# Replacements in a minibinder against an HTH arsR-type domain

A phenylalanine on a target helix stands out at this site, with several binder side chains gathered around it. The target is an HTH arsR-type domain-containing protein from Bacteria candidate phyla, and the binder is an 86-residue minibinder. All structures and outcomes here are computed, with none measured by experiment.

Target: MNTCCKNNEKNYLKIEKSVDLLKAISEPNRLRILCTLSKDKICVCELAEKIGIPQNLMSFHLKTLHEVGILEKKREGNNIYYVIAKKWNKKIENIFQFLDIK

Starting design: MDLSKITRKEFKAFAEEFISFLDRIAYKGASKKSLEKLRDYLAQMKEIRSAVKKNGNPDLSSDDFDRLDQLIDIAQSYLKEFSKKQ

Folding the sequences together gives this model.
């Protein structure tokens, strides 16, 4: 049942995956992206302007969060935008509450 | 060190280091010290690209090369924005 602390290869790989996830969200702009997307549906260009970084850097960050499974791509006509994956909505909310970010 | 022999782990660590640097500086108002470091990062990335293109690299995938090109483009965008402030 509770095996996360056992010293075996399976638990070690699970911890490594968790470290990768934590690294993905530990950057200031990626955290700002998650905060913004938890409140609003906005396109990449509007998100980049709101955060104050160039679109190519925004795209790099969004790809990073998508690769770890936190974001999903959605298509609306010819436009692609990102949303927080459903399984992450509550987790992200809990993280912000823990960090006292509003 | 020999940048043409950079491993995938080293490249990913370098990429995250560079991105962390960018996230800490203001896009529209970087200091002279930050600009110097940005130019150093850009030079390193261009050296990696040149060395890998010339000699190949057994550890980097085509996606890693695309990522490297993205990082170079991002660095150049920052430098272009800063040149507008002269």
């Amino acid at each position: 049942m509770n095996t996360c602390c056992k010293n075996n290869e399976k638990n070690y790989l699970k911890i490594e995956k968790s470290v990768d996830l934590l690294k993905a969200i530990s950057e200031p702009n990626r955290l700002r992206i998650l905060c913004t997307l938890s409140k609003d549906k906005i396109c990449v260009c509007e998100l980049a302007e709101k955060i104050g970084i160039p679109q190519n850097l925004m795209s790099f960050h969004l790809k990073t969060l998508h690769e770890v499974g936190i974001l999903e791509k959605k298509r609306e006509g010819n436009n692609i935008y990102y949303v927080i994956a459903k399984k992450w909505n509550k987790k992200i909310e809990n993280i912000f509450q823990f960090l006292d970010i509003k | 060190m020999d940048l043409s022999k950079i491993t995938r782990k080293e490249f990913k660590a370098f990429a995250e280091e560079f991105i962390s640097f960018l996230d800490r500086i203001a896009y529209k108002g970087a200091s002279k010290k930050s600009l110097e470091k940005l130019r150093d990062y850009l030079a390193q990335m261009k050296e990696i690209r040149s060395a890998v293109k010339k000699n190949g690299n057994p550890d980097l995938s085509s996606d890693d090369f695309d990522r490297l090109d993205q990082l170079i483009d991002i660095a150049q965008s920052y430098l272009k924005e800063f040149s507008k402030k002269q």

That phenylalanine is target Phe60, met by binder Ile19 from helix 1 and Arg67, Gln70, Leu71 and Ile74 from helix 3. Target Leu57 and Pro54 extend the nonpolar surface, while target Glu27, Asn29, Asn56, Lys63 and Glu67 offer polar groups. The starting design is the first running best.

## Arg67→Gln + Leu71→Arg + Ser77→His

When these helix 3 replacements enter the running best, predicted binding declines sharply. The original residues supply a salt bridge to target Glu67, packing against Phe60 and a hydrogen bond to Asn56. The variant cannot be placed reliably, so any cost of putting charge beside Phe60 remains an inference.

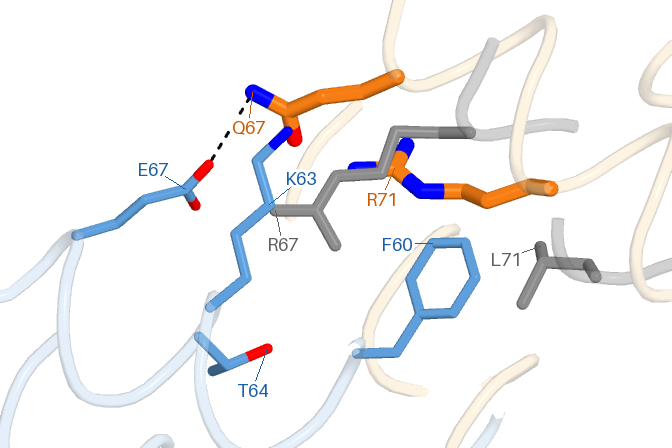
Arg67→Gln and Leu71→Arg beside target Phe60, Lys63, Thr64 and Glu67, with old side chains gray, new ones orange and target residues blue. Here and below, any dashes link polar atoms that lie close in one sampled model; the description keeps to bonds found in a majority of the models.

## Lys9→Arg

Now, when it comes to Lys9→Arg, modelled binding gets better. Neither side chain holds a steady target contact from this helix 1 position, so the contacts leave the gain unexplained. Arg9 is carried forward.

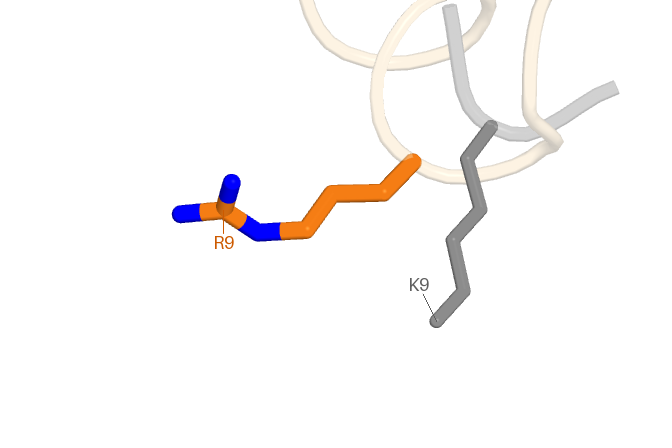
Lys9→Arg, with no target residue near enough to draw.

## Ser4→Asp + Asp23→Asn + Asp64→Thr

Predicted outcome for this trio: binder likely tighter than the running best. On helix 1, Asp23 hydrogen bonds to target Asn29 but sits near the like charge of Glu27. Neutral Asn23 bonds to both, plausibly turning repulsion into attraction. Binder Ile19 also gains contact with target His61, and binder Arg67 no longer crowds the charge of target Lys63.

Loop position 4 and helix 3 position 64 have no steady target partner before or after, though their contribution cannot be excluded. All three replacements are kept.

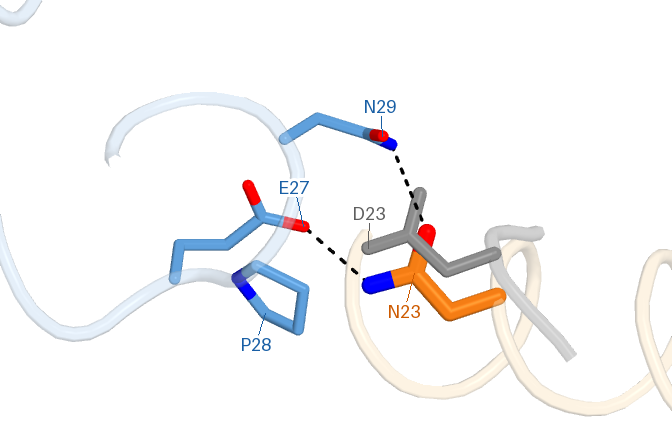
Asp23→Asn beside target Glu27, Pro28 and Asn29.

## Leu22→Val + Ala26→Tyr + Asp63→Ala

When this set is introduced, predicted binding declines. On helix 1, the shorter Val22 loses target Leu57, while Tyr26 gains a hydrogen bond to the backbone of target Gly52. On helix 3, Ala63 gives up the salt bridge to target Lys63. Binder Ile19 also leaves target His61, and the losses appear to outweigh the new bond.

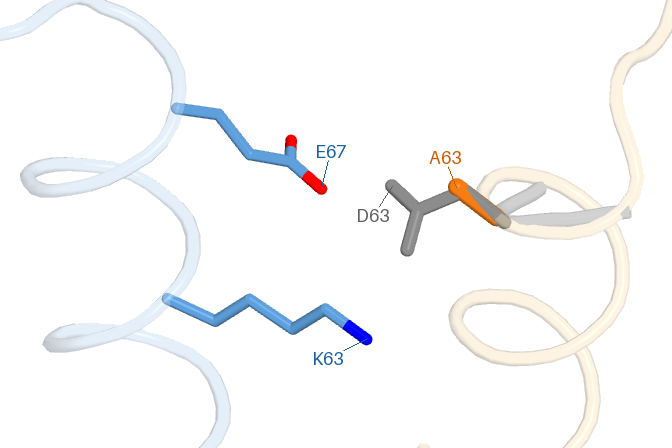
Asp63→Ala beside target Lys63 and Glu67.

## Glu16→Asp + Ile19→Val + Asn23→Glu

As for these helix 1 replacements, computed binding gets worse. Binder Glu16 forms a salt bridge with target Arg30, which the shorter Asp16 hardly reaches. Val19 keeps the isoleucine's partners. Glu23 retains the bond to target Asn29 and gains a bridge to Arg32, but returns negative charge to the vicinity of Glu27. That repulsion and the lost bridge may both contribute.

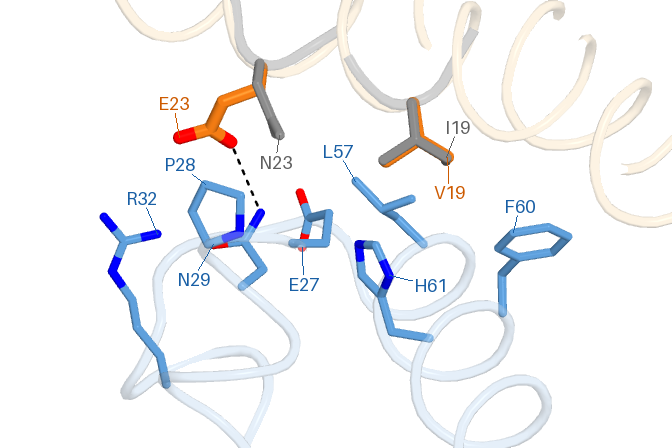
Ile19→Val and Asn23→Glu among target Glu27, Asn29, Arg32, Phe60 and His61.

## Glu16→Gln + Asp73→Ser + Ile74→Leu

Expected outcome here: binder likely far looser than the running best. No dependable bound arrangement emerges. Gln16 removes the charge that pairs with target Arg30, while the helix 3 replacements alter a hydrogen bond partner of target Asn56 and a side chain resting against Asn56, Leu57 and Phe60. Their effects cannot be separated.

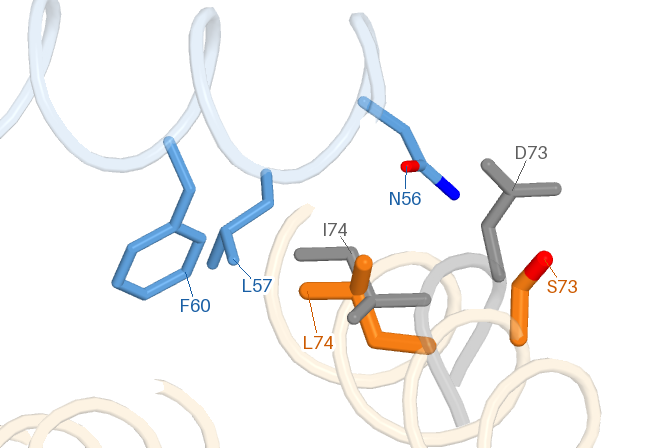
Ile74→Leu and Asp73→Ser beside target Asn56, Leu57 and Phe60.

## Asp66→Glu

When Asp66→Glu is introduced on helix 3, predicted binding holds steady. Aspartate only grazes target Lys63, whereas the longer glutamate forms a salt bridge with it. That lysine already pairs with binder Asp63, which may be why another partner adds little. Asp66 stays.

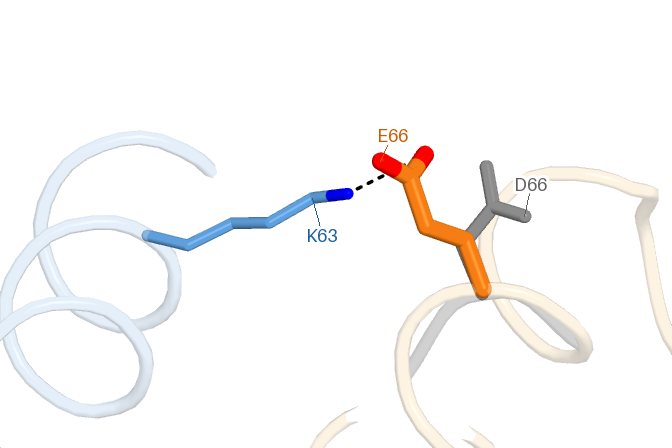
Asp66→Glu beside target Lys63.

## Arg67→Trp + Ile74→Leu + Ser77→Glu

Now, with these helix 3 replacements, modelled binding gets much worse. In the running best, Arg67 lies against target Phe60, Lys63, Thr64 and Glu67, hydrogen bonds to Thr64 and the Phe60 backbone, and bridges to Glu67. Tryptophan cannot reproduce that polar network. Packing at position 74 and the bond from Ser77 to target Asn56 may also suffer, but the variant's placement is too uncertain to tell.

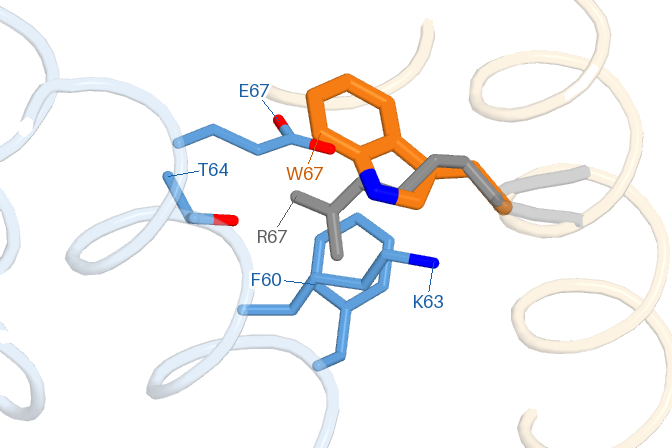
Arg67→Trp laid onto the earlier design's pose, beside target Phe60, Lys63, Thr64 and Glu67.

## Glu16→Asp + Ile74→Leu + Tyr78→Arg

Computed outcome for this combination: binder likely much looser than the running best. Leu74 keeps the same target neighbours, and Arg78 on helix 3 meets target Pro54 as tyrosine does, but Asp16 scarcely reaches target Arg30. Elsewhere, binder Ile19, Asn23 and Asp63 lose their links to target His61, Asn29 and Lys63, respectively, suggesting a broader shift in fit.

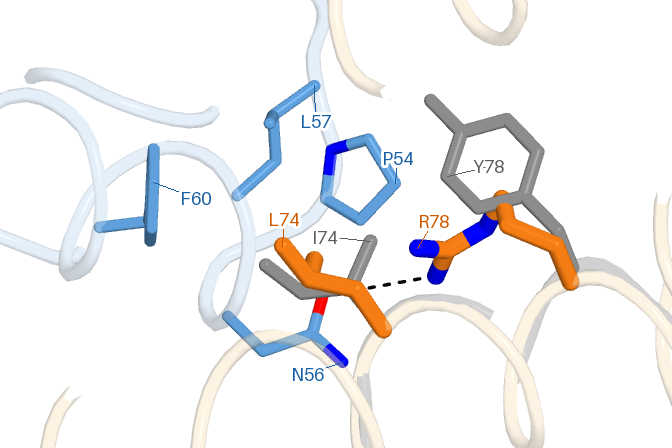
Ile74→Leu and Tyr78→Arg beside target Pro54, Asn56, Leu57 and Phe60.

## Arg9→Leu + Asp73→Val + Ile74→Gln

When these three enter the running best, predicted binding declines steeply. In the running best, binder Arg9 now bridges to target Glu16, and Asp73 hydrogen bonds to target Asn56. Nonpolar side chains can do neither, and Gln74 brings an amide to a position facing target Leu57 and Phe60. These mismatches are inferred, since the variant has no trustworthy placement.

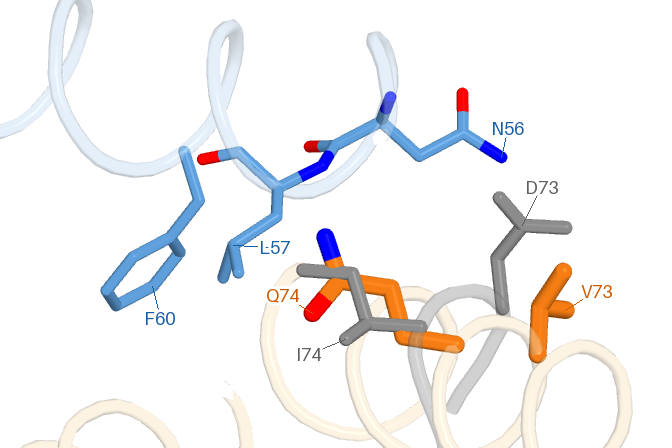
Ile74→Gln and Asp73→Val beside target Asn56, Leu57 and Phe60.

## Arg67→Val

When it comes to Arg67→Val alone, computed binding gets far worse. Valine still touches target Phe60 but loses the arginine's hydrogen bonds, salt bridge and wider packing. Binder Ile19 also parts from target His61, and binder Asp63 from target Lys63. This variant isolates position 67 and suggests that a small nonpolar contact is a poor substitute for arginine's reach and charged tip.

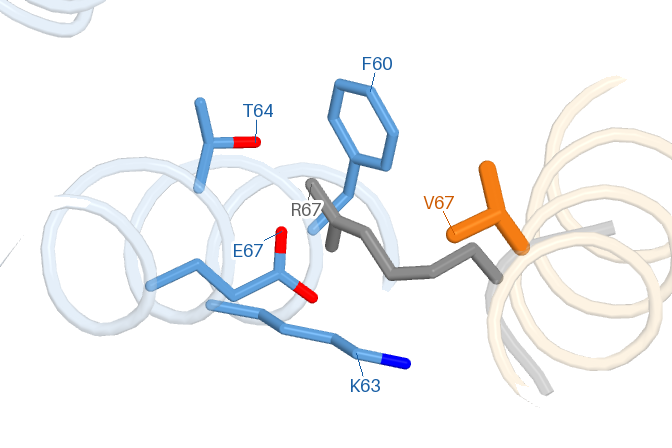
Arg67→Val beside target Phe60, Lys63, Thr64 and Glu67.

## Asp63→His + Arg67→Trp + Asp73→Gln

Predicted outcome for this helix 3 set: binder likely far looser than the running best. Trp67 covers the same target residues as arginine without its polar bonds. His63 trades the bridge to target Lys63 for a hydrogen bond to Glu67, Gln73 only brushes target Asn56, and Ile19 loses target His61. Preserved packing seems unable to offset these losses.

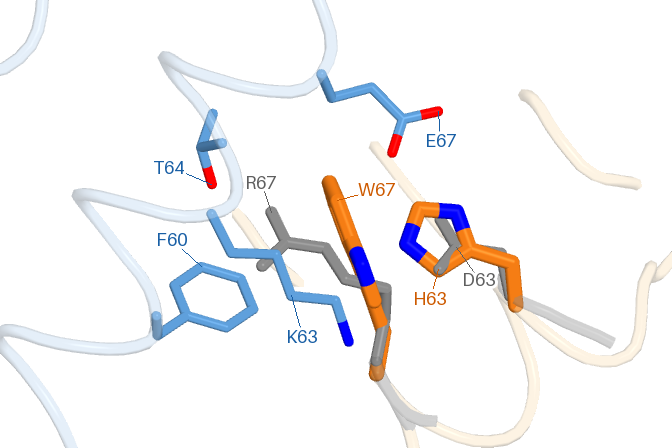
Arg67→Trp and Asp63→His beside target Phe60, Lys63, Thr64 and Glu67.

## Asn23→His + Leu71→Phe + Ser77→Leu

When this group is introduced, modelled binding falls sharply. The original residues bond to target Glu27 and Asn29, rest against Phe60 and bond to Asn56, respectively. Every replacement is bulkier, so crowding is plausible, but no reliable complex is available to check it.

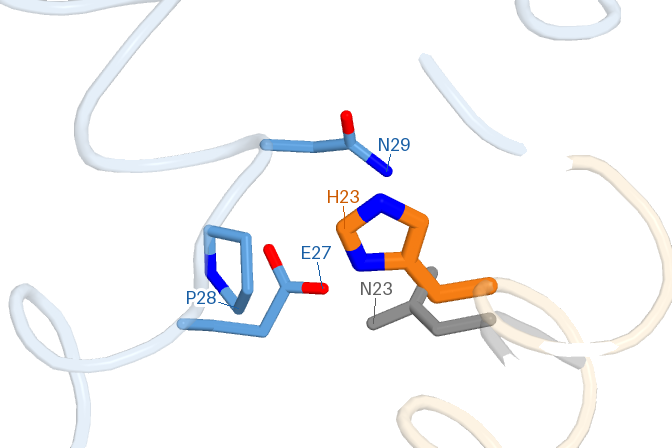
Asn23→His laid onto the earlier design's pose, beside target Glu27, Pro28 and Asn29.

## Ile19→Val

Now, for Ile19→Val alone, predicted binding stays about where it was. Valine is one carbon smaller but similarly branched, and still meets target Glu27, Phe60 and His61. The extra carbon appears dispensable, though the running best keeps Ile19.

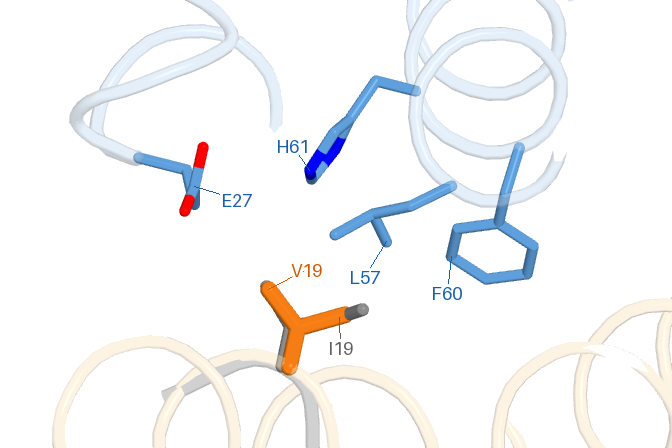
Ile19→Val beside target Glu27, Leu57, Phe60 and His61.

## Glu16→Lys

Expected outcome for binder Glu16→Lys: likely looser than the running best. The salt bridge to target Arg30 disappears, and lysine finds no steady partner. Binder Ile19 loses target His61, and binder Arg67 sits near the like charge of target Lys63. The result fits a preference for an acid opposite Arg30.

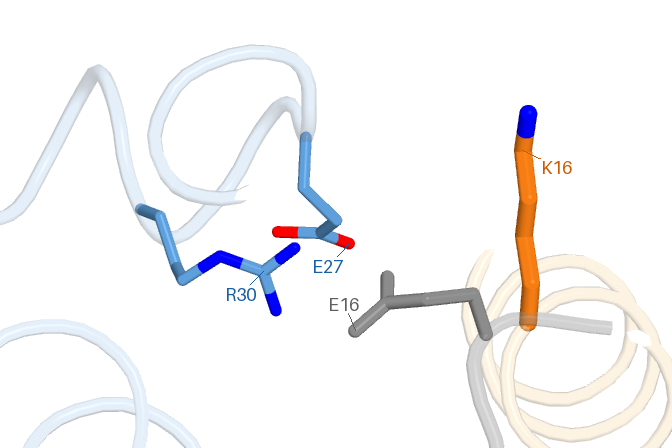
Glu16→Lys beside target Glu27 and Arg30.

## Glu16→Asp + Ile19→Val + Arg67→Ile

When these replacements enter the running best, predicted binding declines. Asp16 makes only marginal contact with target Arg30, Val19 misses His61, and Ile67 retains only Phe60. Binder Asp63 and Gln70 also lose their links to target Lys63 and Phe60, respectively. The contacts do not explain why the decline is milder than with Arg67→Val alone.

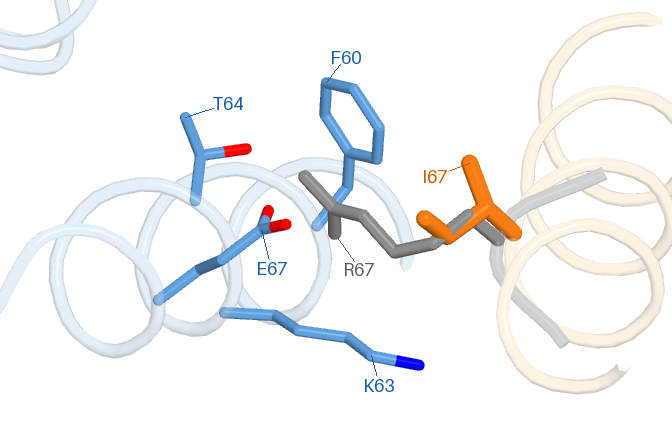
Arg67→Ile beside target Phe60, Lys63, Thr64 and Glu67.

## The resulting design

The overall best carries Ser4→Asp + Lys9→Arg + Asp23→Asn + Asp64→Thr. It is predicted to bind far better than the start, with a confidently modelled interface.

Final design: MDLDKITRREFKAFAEEFISFLNRIAYKGASKKSLEKLRDYLAQMKEIRSAVKKNGNPDLSSDTFDRLDQLIDIAQSYLKEFSKKQ

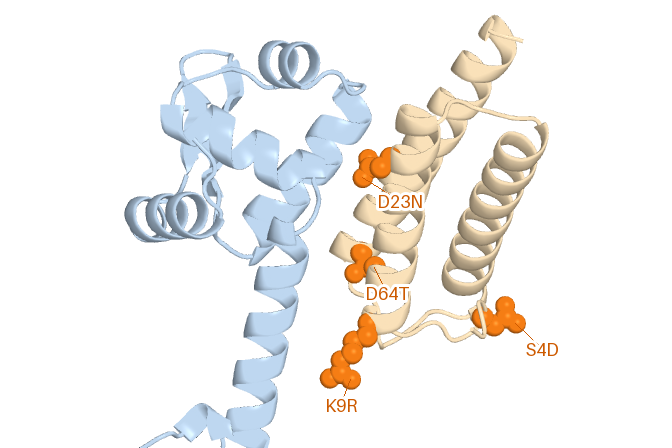
The whole final complex, with the target pale blue, the binder pale orange and side chains that differ from the start as orange spheres.

## What this target wants from a binder

The predictions favor a largely nonpolar centre, with binder Ile19, Leu22, Gln70, Leu71, Ile74 and Tyr78 covering target Phe60, Leu57 and Pro54. Valine serves about equally well at position 19. Arginine at position 67 has the strongest support, joining packing against target Phe60 to polar bonds with Thr64 and Glu67.

Around that centre, they favor complementary polar partners: binder Glu16 for target Arg30, Arg9 for target Glu16, Asp63 for target Lys63, neutral Asn23 for target Glu27 and Asn29, and Asp73 and Ser77 for target Asn56.

They disfavor a nonpolar residue at binder position 67 and charge reversal at 16, and show no gain from an extra salt bridge at 66. An acid at 23, a shorter acid at 16, bulkier residues at 71 or 77, and replacements at 73 or 74 also look unfavorable, although that evidence comes only from combined replacements.